The target was a putative Ig domain-containing protein from Flavobacterium.

Target sequence: ATNSGGSTTFVVSIEVIDVAPSDLSYPTPNVFTINDAIANLSPTVTGGAILEYGISPALPTGLLFNTTTGIISGTPTVLSAATDYTVTATNSGGSTTFVVSIEVIEVMSIDEIKKPAFVLYPNPFEQVLHIKHNFDYVNYTLYSTDGKLIRKGILEGQQILMPDLPSGMYLLQLESDYSSQLFKIIKGIK

Starting minibinder sequence: MSEAEQIEEIIRYAERLMRIVERAAKKNPEEGKRKLKAALKELYQLGKKFGVSKEQVLQIIRAVAN

Here is the predicted structure of the unmutated complex.
């Protein structure tokens, strides 16, 4: 049907109806760092020119969405688990959608990474408990769950061999010059 | 692949990446920061592949970086 207003112009006639949008796409998934400006996420789309872009739900605080261009930009200021956002591109011929995934994580400085740590594995362990650390020396103390001392010594390297320990739960204290931590460990049946 | 093997793979990769970060940081602190961001992203993705939490991946990184 043709539009017949009081104008001699056919600019608003059926000939100007755009091809419906299709094949909307964004880079996905996205993992951004809190407080760092992102590289812009720009859509690609097929069809006639887009009149409006929408997004739902609202982006994490600090990220911006341009309803004219569909561009996602800005600097996120909150942490966010990976969350799906549905973008809609609309023109006179119709609309199309795309789901973009965004996660915002914290990245630590080198100084924050140098905090002391112990990593114990596996849990449960069979005969060998591995203890990854970077201290010069470590004392260990092994207790039963009721607090009785079972074994005490200096950690030799990055592991403790306990083949004769009965299966069950124990408490392992690890001490260095910089930290003292108590771990619940499980000796497996096997 | 066992839990121990998964943790050891993350440890080995973390050791390699953190050596790169330290060398870069000696030359140029801004390059060190950039390399650290890349290393953390890669290690968190490897942890996700093995079902190892971000918290445990961070503890592994700390255990190798000291």
């Amino acid at each position: 049907a043709t539009n017949s207003g009081g104008s001699t112009t056919f600019v608003v006639s059926i000939e100007v109806i755009d091809v419906a949008p299709s094949d909307l796409s964004y880079p996905t998934p996205n993992v951004f760092t809190i407080n760092d400006a992102i590289a812009n996420l720009s859509p690609t789309v097929t069809g006639g020119a887009i009149l409006e872009y929408g997004i739902s739900p609202a982006l994490p605080t600090g990220l911006l969405f341009n309803t004219t261009t569909g561009i996602i930009s800005g600097t996120p200021t909150v942490l966010s688990a990976a969350t799906d956002y549905t973008v809609t591109a609309t023109n006179s011929g119709g609309s199309t959608t795309f789901v973009v995934s965004i996660e915002v994580i914290e990245v630590m400085s080198i100084d924050e990474i140098k905090k002391p740590a112990f990593v114990l594995y596996p849990n449960p362990f069979e005969q060998v408990l591995h203890i990854k650390h970077n201290f010069d020396y470590v004392n260990y103390t092994l207790y039963s769950t009721d607090g009785k001392l079972i074994r005490k010594g200096i950690l030799e390297g990055q592991q403790i061999l306990m083949p004769d320990l009965p299966s069950g739960m124990y408490l392992l204290q690890l001490e260095s010059d910089y930290s003292s931590q108590l771990f619940k460990i499980i000796k497996g049946i096997k | 692949m066992s839990e121990a093997e998964q943790i050891e793979e993350i440890i080995r990769y973390a050791e390699r990446l953190m050596r790169i970060v330290e060398r870069a940081a000696k030359k140029n602190p801004e390059e060190g920061k950039r390399k650290l961001k890349a290393a953390l992203k890669e290690l968190y993705q490897l942890g996700k592949k093995f079902g190892v939490s971000k918290e445990q991946v961070l503890q592994i990184i700390r255990a190798v970086a000291n």

Every structure and every effect on binding described here was predicted by a model, and none was measured.

The first variant carried L40Q, in the binder's second helix, and it was a far better predicted binder than the start. Leucine had only grazed the target's Met108 and Ile113. Glutamine lay against target Val107 and Met108 and hydrogen-bonded to the Met108 backbone. Its amide probably helped by reaching a polar group that leucine could not satisfy. Although binder Glu22 lost a salt bridge to target Lys114, this became the best design so far.

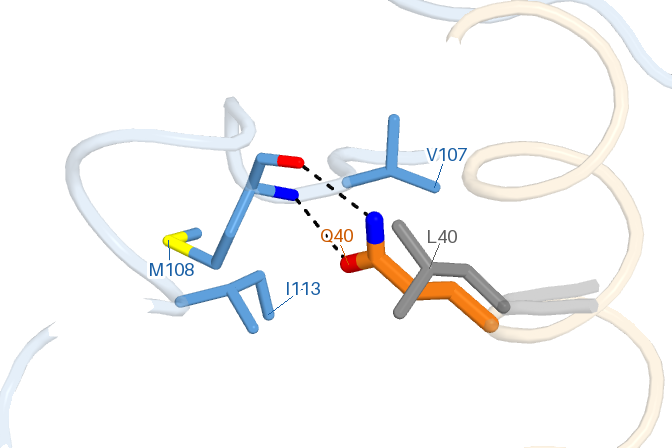
L40Q is shown with target Val107, Met108 and Ile113, with the old side chain gray, the new one orange and the target's residues blue. Dashes in these pictures mark polar contacts in a single prediction; some don't hold up in repeat predictions, and the text doesn't count them.

Next came R62S, in the third helix, which was predicted to destabilize the complex greatly. Arginine had stretched across target Ile113, Lys115 and Ala117 and hydrogen-bonded to the backbone of Glu112. Serine hardly reached any of them, so the loss of length probably mattered. Arginine stayed.

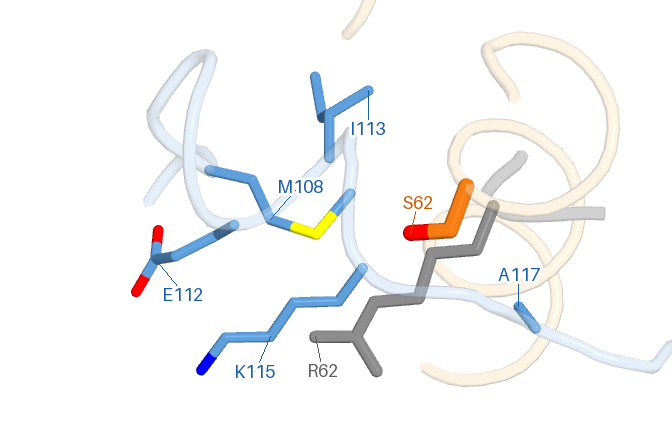
R62S is shown with target Met108, Glu112, Ile113, Lys115 and Ala117.

Together, E3R, Q40N and A65L made the design far less likely to bind, by the model. Binder Glu3 had rested on target Pro122, Gln40 had bonded to target Met108, and Ala65 had brushed target Ile113. The variant could not be placed reliably, so its contacts were unknown. Asparagine may have been too short for the backbone bond, but any of the three edits could have been responsible, and all were dropped.

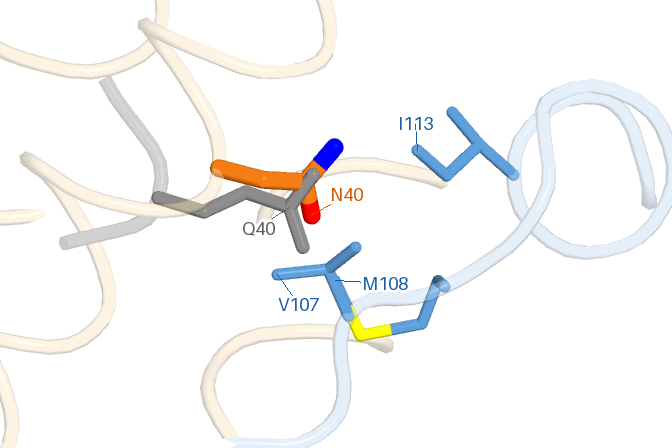
Q40N is shown with target Val107, Met108 and Ile113.

Pairing A4T with R62L gave a far poorer predicted binder. In the first helix, threonine kept alanine's contact with target Tyr121 but not with Pro122. Leucine lay against target Met108, Ile113 and Ala117, without arginine's bond to the Glu112 backbone. Read alongside the serine result, this suggested that position 62 needed a polar tip as well as bulk, though leucine was not tested alone. The pair was set aside.

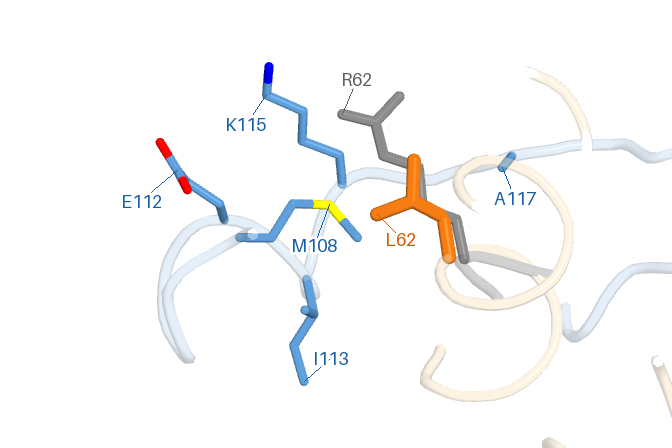
R62L is shown with target Met108, Glu112, Ile113, Lys115 and Ala117.

With E3K and A63L, the design was less likely to bind, by the model. Lysine still touched target Pro122. In the third helix, leucine extended alanine's contact with target Lys132 to Val119 and His133. However, Lys132 lost its salt bridge with binder Glu15 and its contact with binder Ile11, perhaps because leucine crowded it. Neither edit was kept.

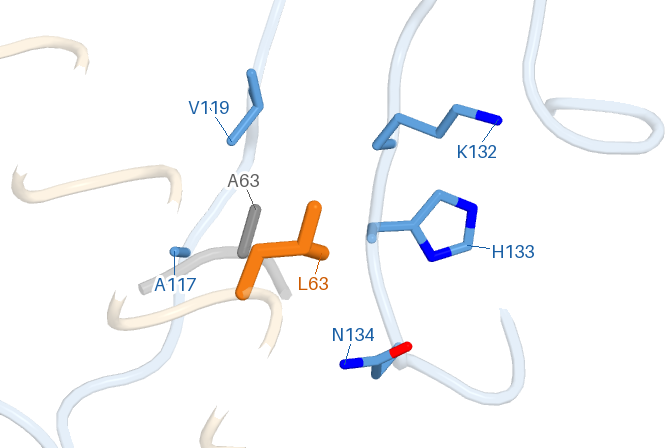
A63L is shown with target Ala117, Val119, Lys132, His133 and Asn134.

The combination of K48A and A63V was predicted to stabilize the complex. In the second helix, lysine had only skimmed target Glu103, whereas alanine settled against target Val31. Valine at position 63 reached beyond target Lys132 to Ala117, Phe118, Val119 and His133, and this time the salt bridge from binder Glu15 survived. Compact nonpolar side chains seemed to suit both sites, though their contributions could not be separated. This became the best design so far.

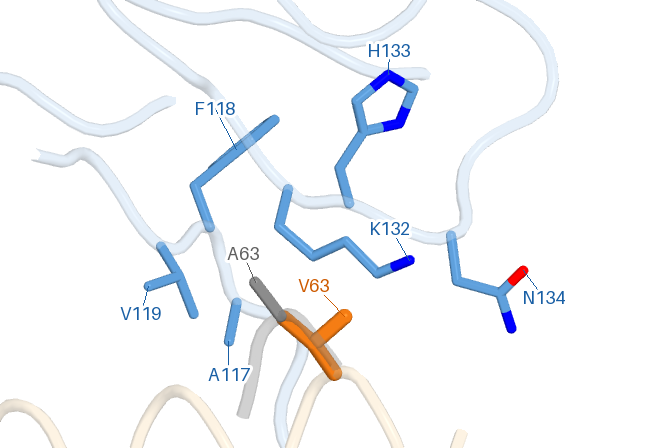
A63V is shown with target Ala117, Phe118, Val119, Lys132 and His133.

Y44F, in the second helix, left the design about as likely to bind, by the model. Both rings lay against target Ile105, which suggested that the tyrosine hydroxyl added little there. Tyrosine stayed in place.

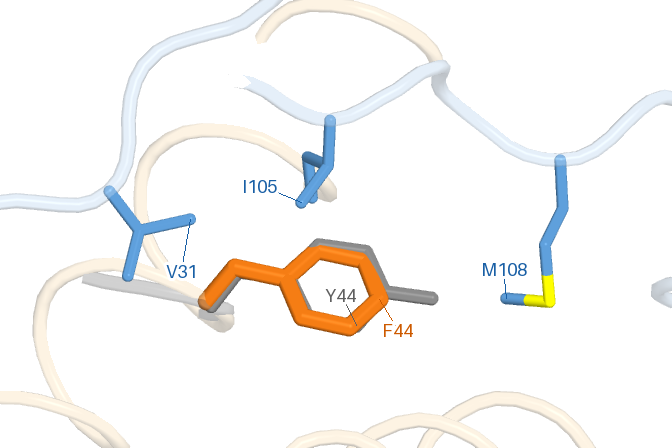
Y44F is shown with target Val31, Ile105 and Met108.

In the first helix, I7F produced a poorer predicted binder. Isoleucine had rested on target Tyr121, and phenylalanine touched Val119 as well. Yet binder Glu8 lost its hydrogen bond to Tyr121, and binder Glu3 lost one to the backbone of target Asn123. The larger ring may have nudged the helix out of position, and it was not kept.

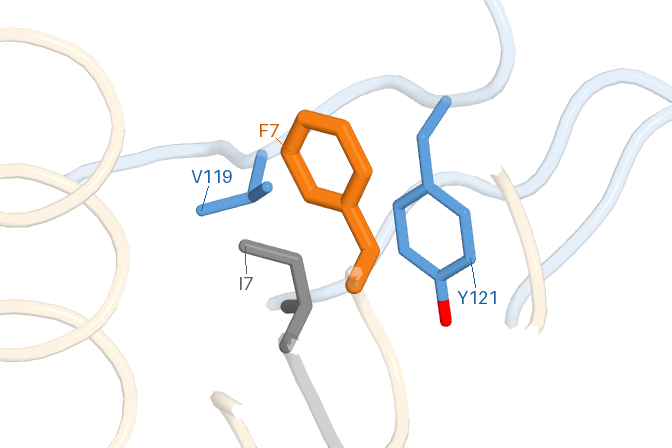
I7F is shown with target Val119 and Tyr121.

A variant with A4T, L58K and N66Q was more likely to bind, by the model. Threonine touched target Tyr121 as alanine had. In the third helix, lysine took over leucine's contact with target Met108, presumably through its hydrocarbon stem, and binder Ile61 and Arg62 now met that methionine too. At the binder's tail, glutamine kept asparagine's bond to the target Lys115 backbone but lost its contacts with Ile113, Lys114 and Asn134. Closer packing around Met108 may have outweighed those losses. All three edits entered the best design so far, with none isolated as the cause.

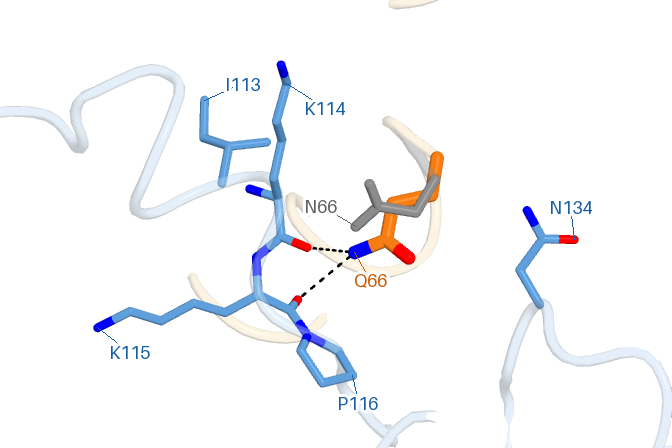
N66Q is shown with target Ile113, Lys114, Lys115, Pro116 and Asn134.

I61A, in the third helix, was predicted to leave the stability of the complex about unchanged. Isoleucine had touched target Met108 and Ile113, and alanine retained only Ile113. Binder Gln40 and Ala65 also closed in on Ile113, possibly making up for the missing bulk. The edit was not carried forward.

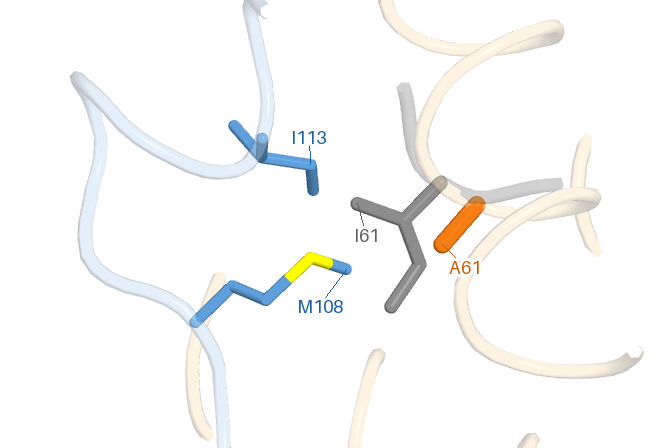
I61A is shown with target Met108 and Ile113.

Combining K41V, Y44F and Q59N gave neither a better nor a poorer predicted binder. Position 41, in the second helix, only grazed the target as either lysine or valine. Phenylalanine held target Ile105 but lost tyrosine's contact with Val31, and asparagine in the third helix touched target Ala117 just as glutamine had. These modest changes were not adopted.

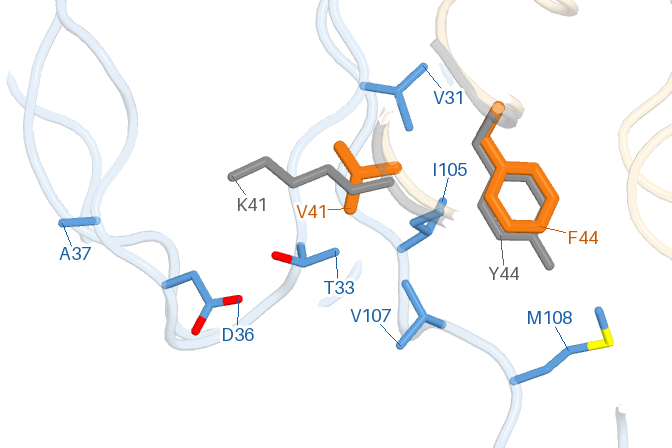
Y44F and K41V are shown with target Val31, Thr33, Asp36, Ile105 and Val107.

Y44F then returned alone, on the updated design, and binding was again about as likely, by the model. The ring kept target Ile105 and let go of Val31, so that second contact appeared dispensable. The best design so far was unchanged.

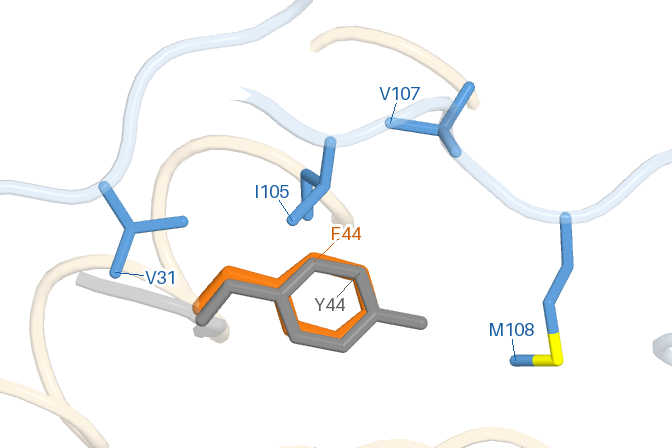
Y44F is shown with target Val31, Ile105, Val107 and Met108.

R19K, in the first helix, was predicted neither to stabilize nor to destabilize the complex. Neither side chain made a lasting contact with the target, and the positive charge was conserved, which probably explained the indifference. Arginine was retained.

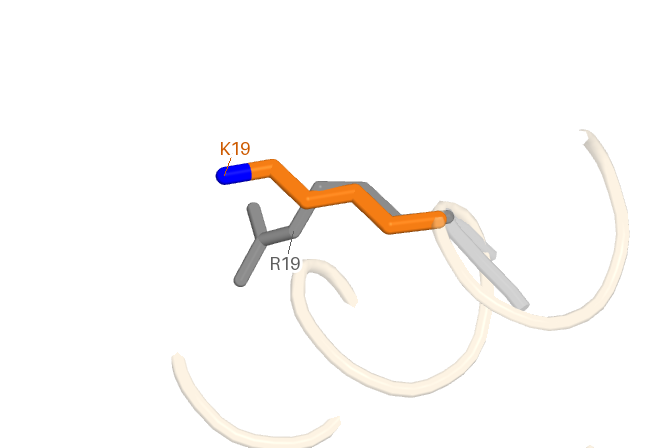
R19K is shown with no target residue near enough to draw.

When Y44F, K49E and Q59N came together, the result was a better predicted binder. Phenylalanine stayed on target Ile105 while losing Val31, and asparagine stayed on target Ala117. In the second helix, glutamate rested against target Pro29, which lysine had scarcely reached. Binder Lys41 also gained a salt bridge to target Asp36 and a contact with Thr33. The earlier neutral results pointed toward K49E, but it was never tested alone, and the previous variant with Q59N had lacked Lys41. All three edits joined the best design so far.

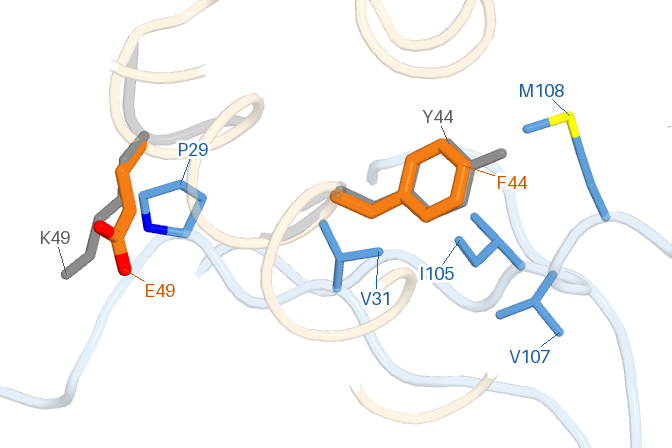
Y44F and K49E are shown with target Pro29, Val31, Ile105, Val107 and Met108.

I61T made the design far less likely to bind, by the model. Isoleucine had sat against target Met108 and Ile113, while the variant had no dependable placement on the target. Since alanine had been tolerated earlier, smaller size was an unlikely explanation. More plausibly, a hydroxyl was unwelcome beside those nonpolar side chains. Isoleucine stayed.

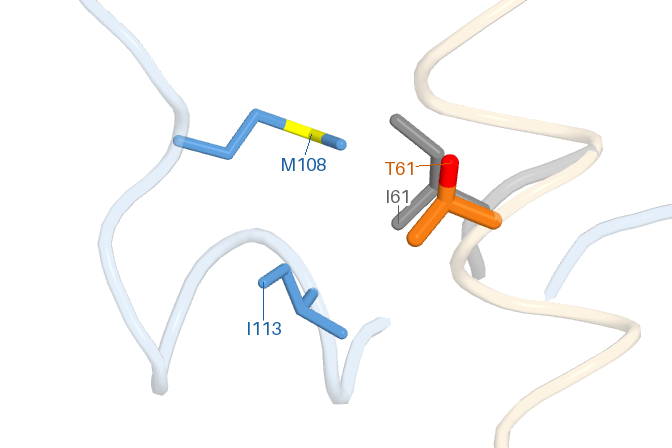
I61T is laid onto the earlier design's pose, beside target Met108 and Ile113.

The pair E3R and Q40R was predicted to destabilize the complex severely. Glutamate had touched target Pro122, and glutamine had bonded to the target Met108 backbone, but the new arrangement was too uncertain to read. Arginine may have been too large for position 40. However, E3R had also accompanied Q40N, so it could have contributed to both results. Both edits were discarded.

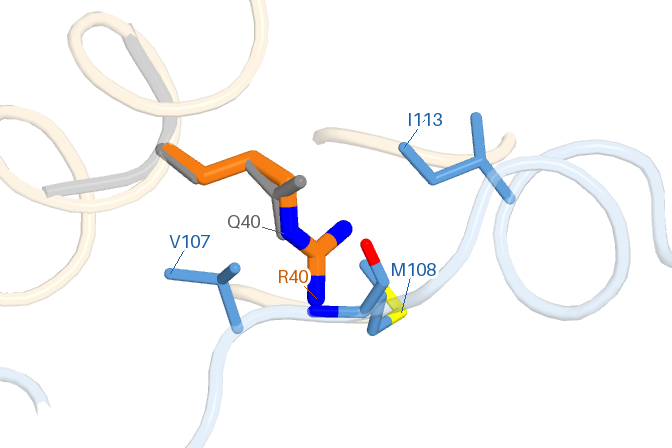
Q40R is laid onto the earlier design's pose, beside target Val107, Met108 and Ile113.

K41A, Q45F and Q56F together yielded a poorer predicted binder. Alanine gave up lysine's salt bridge to target Asp36. In the second helix, Gln45 had hydrogen-bonded to the backbone of target Pro29 and Val31, whereas phenylalanine found no lasting partner. In the third, Phe56 traded a bond to the target Leu120 backbone for contact with Val119. Each edit removed a polar interaction, and the added nonpolar surface apparently did not compensate. None was kept.

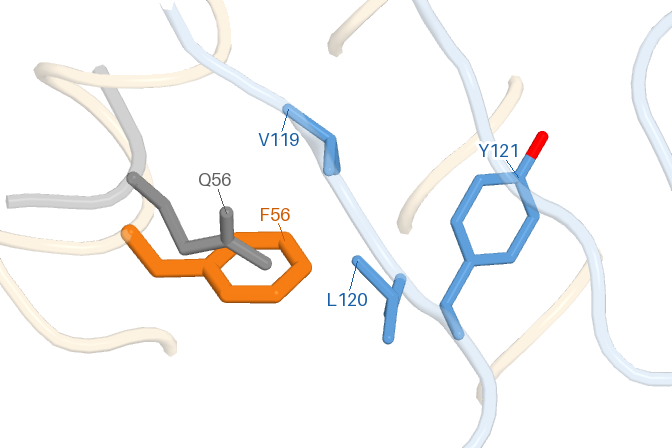
Q56F is shown with target Val119, Leu120 and Tyr121.

The best design overall was therefore the one that added Y44F, K49E and Q59N to the earlier A4T, L40Q, K48A, L58K, A63V and N66Q. It was a far better predicted binder than the start, and its interface was modelled with confidence.

Final sequence: MSETEQIEEIIRYAERLMRIVERAAKKNPEEGKRKLKAAQKELFQLGAEFGVSKEQVKNIIRVVAQ

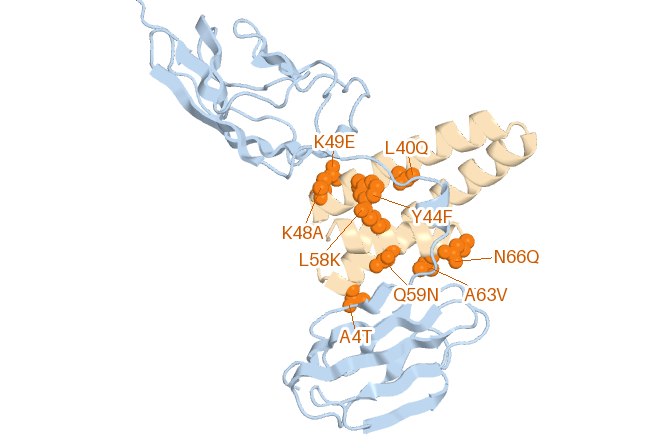
The whole final complex is shown with the target pale blue, the binder pale orange and the side chains that differ from the start as orange spheres.

So what did this target want from a binder? The predictions favored side chains that could lie along its nonpolar surface while hydrogen-bonding to its backbone. The clearest cases were binder Gln40 at target Met108 and binder Arg62 at target Glu112, each supported by a single edit. Binder Gln45 and Gln56 made similar backbone bonds, though they were tested only within a group.

The favored packing came from binder Ile7 on target Tyr121, a nonpolar residue at 61 beside target Ile113, either tyrosine or phenylalanine at 44 on target Ile105 and, less certainly, a compact valine at 63. Around these, the modelled salt bridges joined binder Glu15 to target Lys132, binder Lys37 and Lys41 to target Asp36, and binder Lys54 to target Glu103. On the binder, the predictions argued against shortening Arg62, placing a hydroxyl at 61 or putting a bulky ring at 7 and, more tentatively, against replacing the glutamines that reached the target's backbone.